Side-chain replacements in a minibinder against a Bacillaceae SCP2 domain-containing protein

The surface covered by the binder on its target, an SCP2 domain-containing protein from Bacillaceae, was largely helical and mixed aliphatic and aromatic side chains with charged ones, most of them basic. All structures and binding effects described here were predicted by computation, and none was measured in an experiment.

Target sequence: MLDVTFFERQIGKSPYLPLYNIPVKPRFSLNDETTLRIDYSEGERNRIVVFKGNPKYLSMMLEGKMKLTTLLRQEMIEFHGTLRQRLKWEAIFYLSSHWEQISAGILIKSVKNV

Starting sequence of the 83-residue minibinder: SLSEEEKEYIEFLEEDKKQDFSFPSSEIALPVLKRMKQYLSDNILSDLDDFSEETREKILDIVESREKKIDEKIKEIEEKLNN

In silico complex, binder last:
């Protein structure tokens, strides 16, 4: 089951968006349980990518468990956008996938036991 | 000669290599930089067989340069944490 709100929040919190020139929080929407739209438009510049596929594969993509390039090559997902957008979002999915675990690890290191 | 797709891919990696690393704190910067280095290994280098020999050579050069920059930044941050 694909929890779009969870991934929108998780990716929106990650430090990797500014590194890839995405200075806005992306908005995720899911149609027909198979069409994920990510809108990261800024002002008059339209920035939208669309991923179509089974919710299982969309979830694997968003979790960074399978590379977007692999999912596309095996025809498990369709992508609509430019090649630059594909590469950028592939990086973002991989890099952002463990941010919550990374940030929790930072907090744990600041705790001392005597 | 490179295909148009291969040219676009190389341009993307060159732009990624030019990124300045500016982080709000060393505690955020260190895990971010380590994850970015892992990304190069897990995603870019693992797909080299998909490319022509000319493109592979360019990718390897870009990745090596990027890894050096990341390592230099990590070393800088770790030295600051030791003070």
């Amino acid at each position: 089951m694909l929890d779009v709100t969870f991934f929108e929040r998780q990716i929106g919190k990650s430090p990797y968006l500014p590194l890839y020139n995405i200075p806005v929080k992306p908005r995720f929407s899911l149609n027909d349980e198979t069409t994920l739209r990510i809108d990261y438009s800024e002002g008059e510049r339209n920035r939208i990518v669309v991923f179509k596929g089974n919710p299982k594969y969309l979830s694997m993509m968003l979790e960074g468990k399978m590379k977007l390039t692999t999912l596309l090559r095996q025809e498990m997902i369709e992508f609509h956008g430019t090649l630059r957008q594909r590469l950028k979002w592939e990086a973002i999915f991989y890099l952002s996938s463990h941010w919550e675990q990374i940030s929790a690890g930072i907090l744990i290191k600041s705790v001392k036991n005597v | 000669s490179l295909s148009e797709e291969e040219k676009e891919y190389i341009e993307f990696l060159e732009e990624d290599k030019k990124q300045d690393f500016s982080f709000p704190s060393s505690e955020i910067a260190l895990p971010v930089l380590k994850r970015m280095k892992q990304y190069l290994s897990d995603n870019i280098l693992s797909d080299l067989d998909d490319f022509s020999e000319e493109t592979r050579e360019k990718i390897l050069d870009i990745v090596e340069s990027r890894e050096k920059k990341i390592d230099e930044k990590i070393k800088e941050i770790e030295e600051k944490l030791n003070n």

Each candidate was made from, and compared with, the best design up to that point, called the parent sequence. Replacements were carried forward only when a candidate became the new parent sequence.

Candidate 1 combined E8I, R35K and D47R, and computed binding stayed about the same. In binder helix 1, Ile8 exchanged a salt bridge to target Arg84 for packing against it. In helix 2, Lys35 still lay against target Tyr94, Leu95 and His98 but lacked the arginine's hydrogen bonds, while Arg47 gave up a salt bridge to target Lys67 and approached the like-charged Arg86. The contacts did not explain why these polar losses were tolerated.

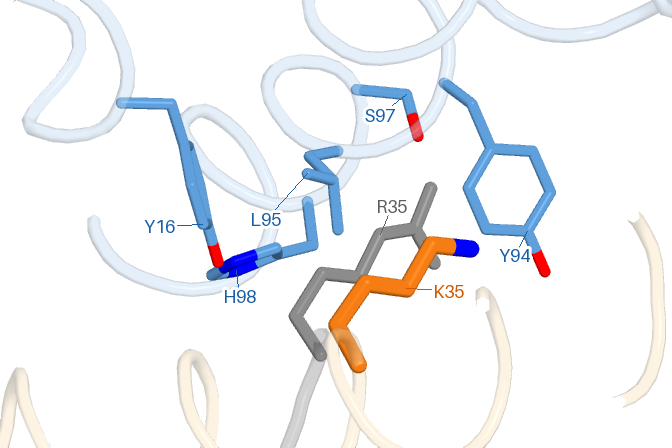
R35K with target Tyr16, Tyr94, Leu95, Ser97 and His98, showing the old side chain in gray, the new one in orange and target residues in blue. The close-ups each come from a single predicted structure, whose polar contacts are dashed; the text goes by what most predictions agree on, which may be fewer bonds.

Candidate 2, carrying Q19I and E27Y, was predicted to boost binding and became the parent sequence. The binder's loop residue Gln19 had rested on target Leu19 and hydrogen-bonded to its backbone, whereas Ile19 packed against both Leu19 and Tyr20. Binder position 27, in helix 2, only grazed target Ile106 before and after. A better hydrophobic match at position 19 was the likelier cause, although neither replacement was tested alone.

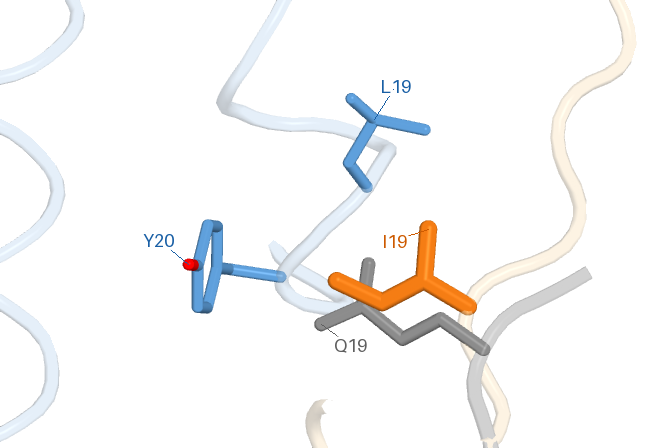
Q19I beside target Leu19 and Tyr20.

With E15A and F23W in candidate 3, computed binding went down. Both lay in the binder's loop. Alanine removed the salt bridge from Glu15 to target Arg84, and Trp23, like the phenylalanine before it, hardly reached target Leu19. The pair may have sacrificed a useful charge interaction without burying the larger ring in return.

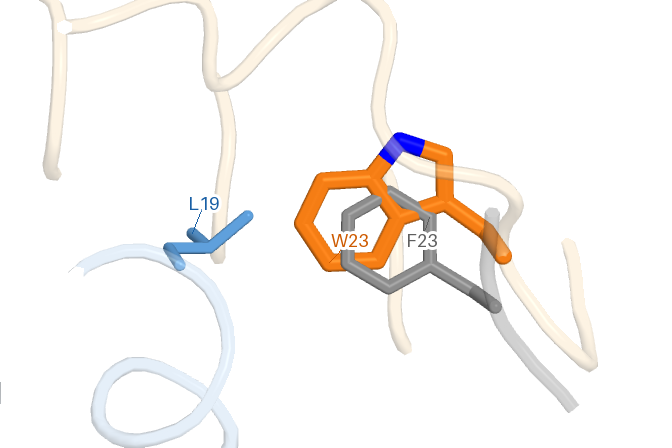
F23W near target Leu19.

Candidate 4 introduced D42R and D50L into helix 2 and was predicted to diminish binding. Binder Asp42 had packed against and hydrogen-bonded to target Tyr94, and Asp50 had formed a salt bridge with target Arg73. The new side chains only brushed those partners. Removing acidic groups beside a basic part of the target was plausibly unfavorable, though the two effects could not be separated.

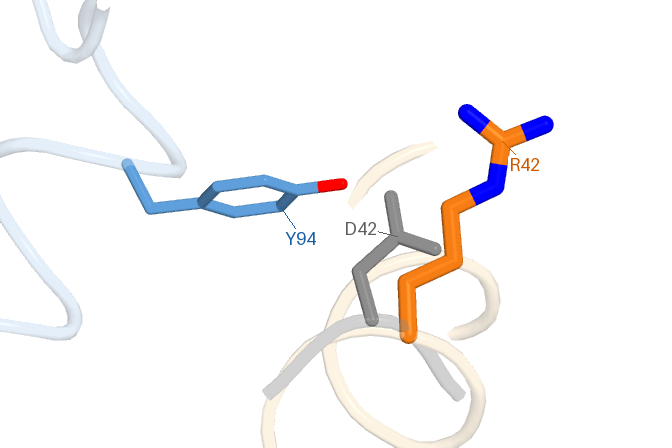
D42R with target Tyr94.

For candidate 5, which contained E8N, Y27M and I28V, computed binding went down. Binder Asn8 stayed against target Leu83 but lost the salt bridge to Arg84, and binder Phe12 also lost contact with that arginine. Met27 settled against target Ile106 and Lys109, and Val28 remained on target Trp99. The losses around Arg84, or the smaller side chain at position 28, may have outweighed the added packing.

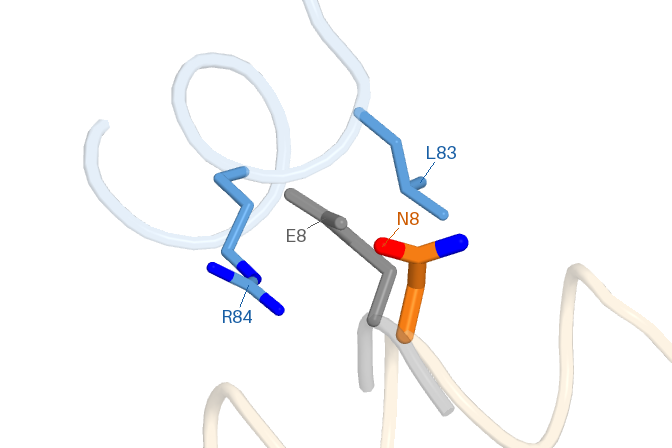
E8N beside target Leu83 and Arg84.

The single replacement D47Q, in candidate 6, was predicted to diminish binding. The salt bridge from binder Asp47 to target Lys67 gave way to marginal contact from a neutral amide. This suggested that the charge was useful, though not indispensable, since candidate 1 had lost the same bridge alongside other replacements with no net cost.

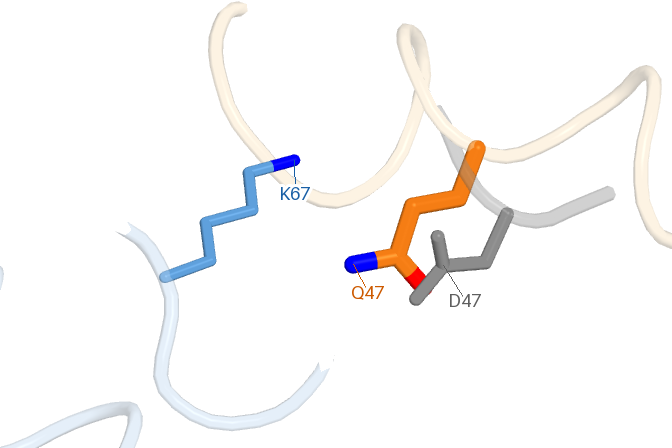
D47Q near target Lys67.

Candidate 7 carried E5D, S25N and N43V, and computed binding went up, making it the parent sequence. In helix 2, Val43 lost a backbone hydrogen bond to target Lys67, kept the packing against Lys67 and Tyr94, and extended it to Glu90. Binder Asp5 still met target Leu83, and loop position 25 had no lasting contact in either form. Valine may have suited the tyrosine ring and the nonpolar stems of the charged side chains, but its contribution was not isolated.

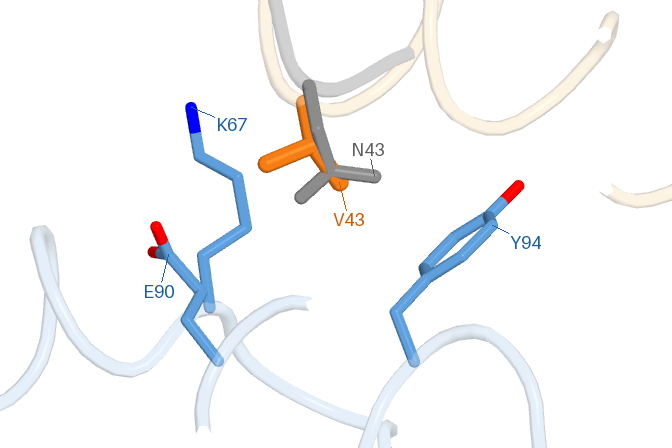
N43V among target Lys67, Glu90 and Tyr94.

In candidate 8, E8F, V32F and D42E together sent computed binding sharply down. Binder Val32, in helix 2, had nestled against target Pro15, Tyr16 and Trp99. Phe32 left Trp99 for target Leu19 and gained a backbone hydrogen bond to Tyr16. Binder Phe8 and Glu42 kept the contacts of their predecessors. An oversized ring at position 32 was one possible explanation, with the other replacements not ruled out.

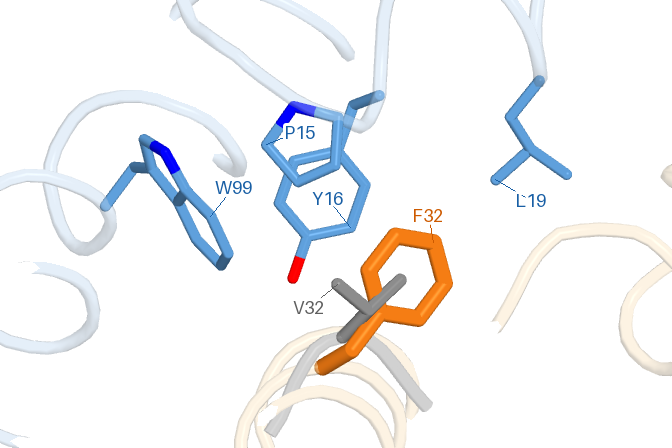
V32F with target Pro15, Tyr16, Leu19 and Trp99.

S46G, in candidate 9, left computed binding essentially unchanged. Binder Ser46, in helix 2, had hydrogen-bonded to target Lys67, which glycine scarcely contacted. The bond appeared to contribute little, as is common where water can take the place of a polar partner.

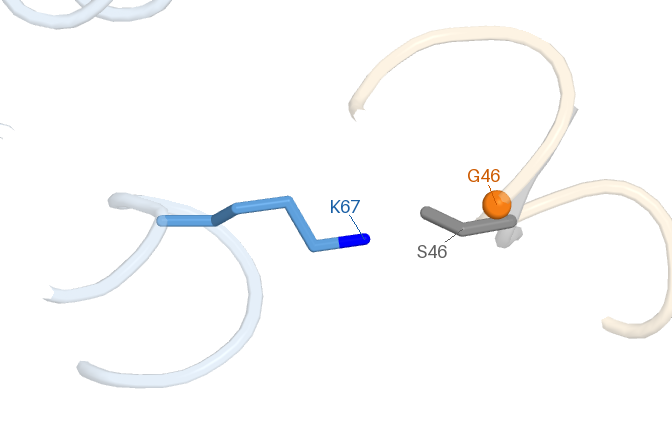
S46G near target Lys67.

Candidate 10 combined E8N, I28K and Y39F and was predicted to diminish binding greatly. Binder Ile28 had lain against target Trp99 and Ile106, whereas Lys28 only skimmed Ile106. Phe39 retained the tyrosine's contacts with target Ala91, Tyr94 and Leu95, and Asn8 moved from target Leu83 to Arg84. Placing a charge on a hydrophobic patch was a plausible cost, but the whole binder also shifted, which further obscured the cause.

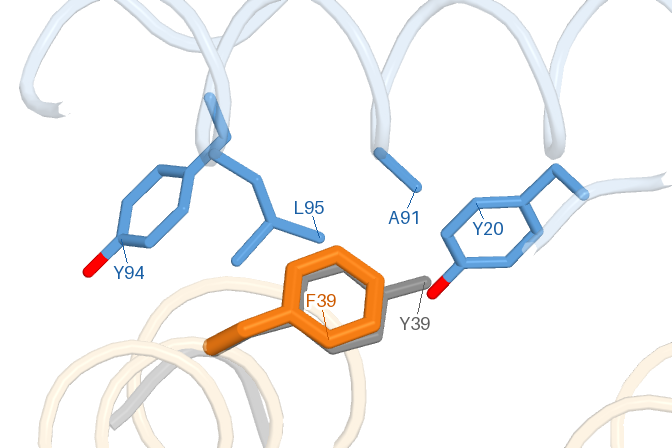
Y39F with target Tyr20, Ala91, Tyr94 and Leu95.

With V32I and D47S in candidate 11, computed binding held roughly level. Binder Ile32 preserved the valine's contacts with target Pro15, Tyr16 and Trp99, consistent with room for a slightly larger branched side chain. Ser47 lost the salt bridge to target Lys67 but also removed a negative charge near target Glu90, and those effects may have offset each other.

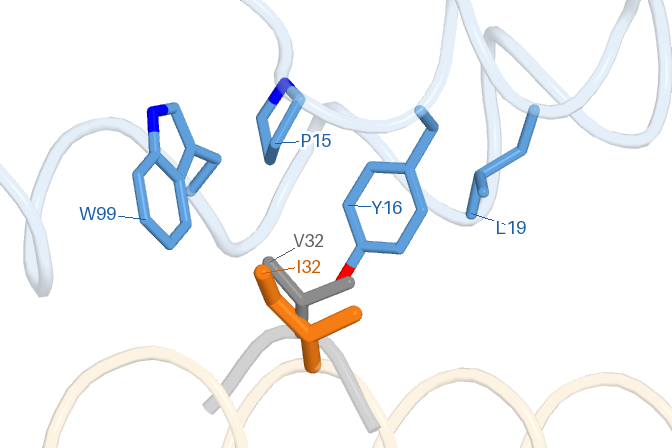
V32I among target Pro15, Tyr16, Leu19 and Trp99.

Candidate 12 contained V32L, R35Q and D47S, and computed binding went down. Binder Leu32 kept the valine's partners, and Ser47 behaved as before. Gln35 preserved the hydrogen bond to the backbone of target Tyr94 but lost the arginine's bond to Ser97 and its packing against Tyr16 and Tyr94. Comparison with candidate 11 pointed to the shorter reach of glutamine, the different branching of leucine, or both.

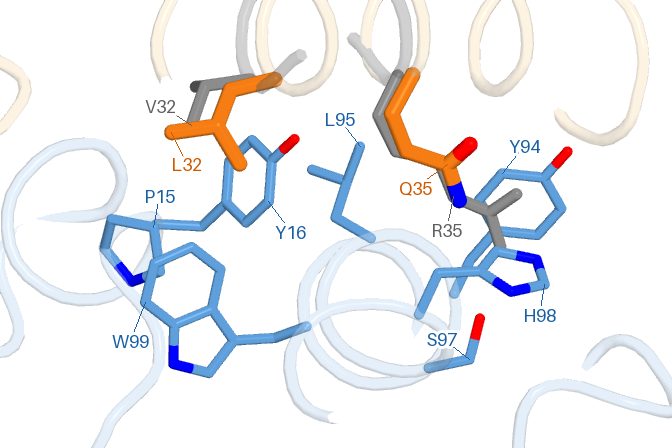
R35Q and V32L with target Pro15, Tyr16, Tyr94, Leu95, Ser97, His98 and Trp99.

E8Y, F12Y and F21W, in candidate 13, were predicted to diminish binding markedly. Binder Phe12, in helix 1, had sat among target Tyr20, Arg84, Leu87 and Lys88. Tyr12 gained a hydrogen bond to the Leu87 backbone but lost Arg84. Binder Tyr8 made only glancing contact with target Leu83, and loop position 21 remained disengaged. The added hydroxyl may have displaced the ring at position 12, although the other replacements could also have mattered.

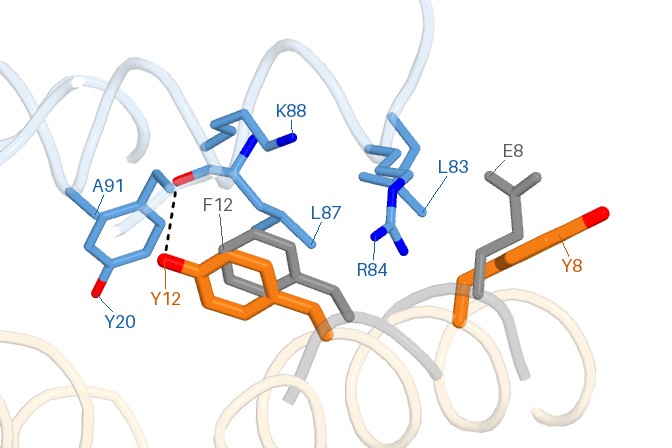
F12Y and E8Y with target Tyr20, Leu83, Arg84, Leu87, Lys88 and Ala91.

For candidate 14, with E8R, Y27F and D42F, computed binding went down. Binder Phe27 gained packing against target Ile106 and Lys109, but Phe42 could not hydrogen-bond to target Tyr94. Arg8 drew away from target Leu83, while binder Glu11 and Phe12 both lost their contacts with target Arg84. A positive charge near that arginine and the missing hydrogen bond were both possible costs.

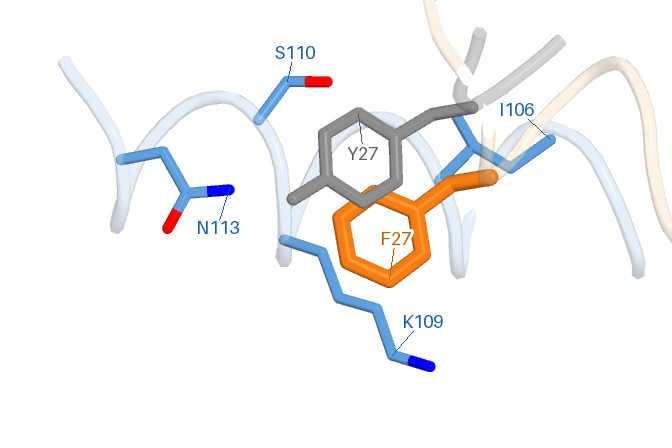
Y27F near target Ile106, Lys109, Ser110 and Asn113.

Candidate 15 paired F12S with S46N, and computed binding went down steeply. Serine could not fill the space that binder Phe12 had occupied among target Tyr20, Arg84, Leu87 and Lys88, and binder Asp5 also came away from target Leu83. Asn46 lost the hydrogen bond to target Lys67. Because S46G had shed that bond without apparent cost, the missing aromatic ring was the more likely cause.

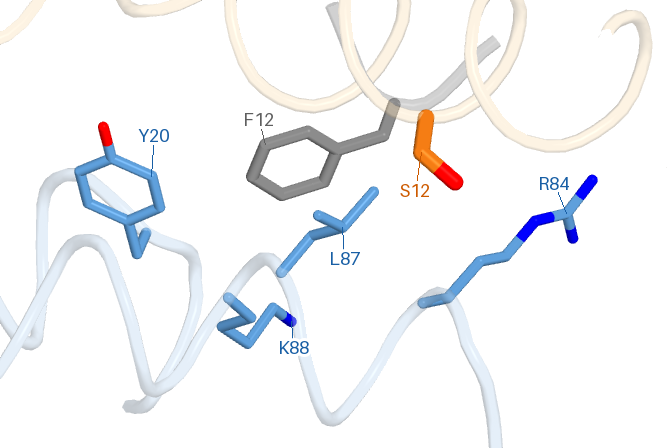
F12S with target Tyr20, Arg84, Leu87 and Lys88.

The single replacement P31A, in candidate 16, was predicted to boost binding and entered the parent sequence. Binder Pro31 had packed against target Ile102 and Ile106, whereas alanine touched them only lightly. Elsewhere, binder Asn25 gained a hydrogen bond to target Ser110. The reduced local packing did not explain the gain. Proline lacks the backbone amide hydrogen used in helical bonding, so alanine may have let helix 2 and the adjoining loop sit more favorably.

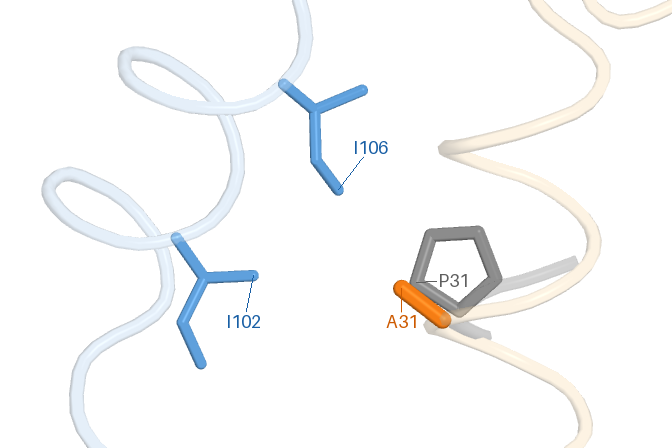
P31A beside target Ile102 and Ile106.

Candidate 17, carrying M36Q and E64N, was predicted to diminish binding. In helix 2, binder Met36 had rested against target Leu19, while Gln36 made only faint contact with Leu19 and Leu95. Position 64, in binder helix 3, had no persistent target contact in either form. A polar amide was probably a poor substitute for methionine beside these leucines, although an indirect effect of E64N remained possible.

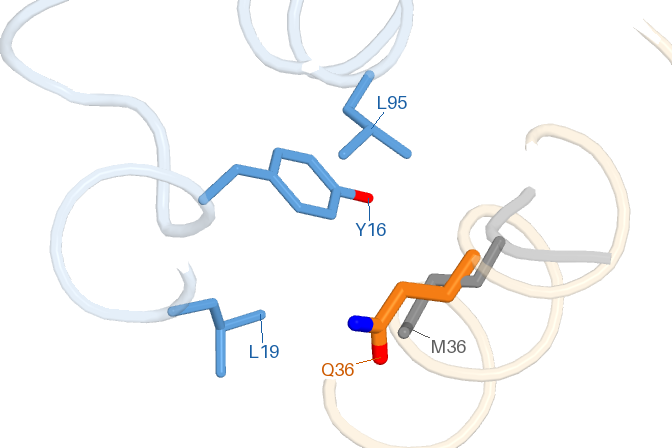
M36Q with target Tyr16, Leu19 and Leu95.

The best design overall was candidate 16, which carried E5D, Q19I, S25N, E27Y, P31A and N43V. Its computed binding was far better than that of the starting design, and its interface was predicted with confidence.

Final sequence: SLSEDEKEYIEFLEEDKKIDFSFPNSYIALAVLKRMKQYLSDVILSDLDDFSEETREKILDIVESREKKIDEKIKEIEEKLNN

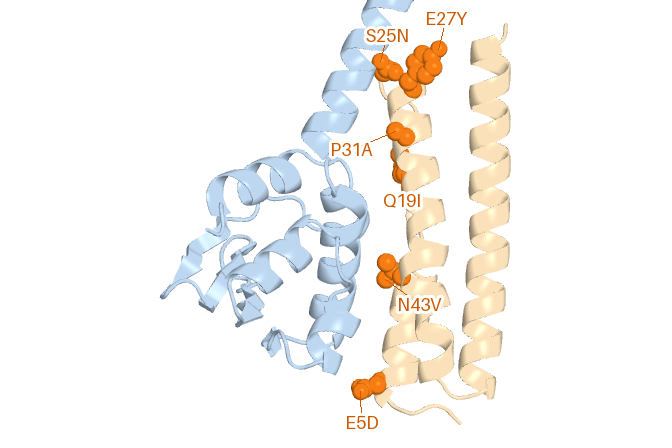
The whole final complex, with the target in pale blue, the binder in pale orange and side chains that differ from the start as orange spheres.

Taken together, the predictions favored closely fitted hydrophobic side chains bordered by acidic ones. In binder helix 1, they favored phenylalanine at position 12, seated among target Tyr20, Arg84, Leu87 and Lys88, with binder Glu11 and the loop's Glu15 paired with Arg84. In helix 2, they favored isoleucine at 28 and valine or isoleucine at 32 against target Trp99, and methionine at 36 against target Leu19. Binder Arg35, Tyr39 and Asp42 surrounded target Tyr94, while binder Asp47 and Asp50 faced target Lys67 and Arg73. Alanine was preferred to proline at 31, and nonpolar residues at binder positions 19 and 43 accompanied predicted gains, though only in combination with other replacements.

The predictions disfavored candidates that shrank or hydroxylated the ring at binder position 12, put polar or charged groups at 28 or 36, placed an aromatic ring at 32, or removed the acids at 15, 42 and 50. These cautions all rested on combined replacements. Position 46 tolerated glycine, whereas the value of the charge at 47 appeared to depend on its surroundings.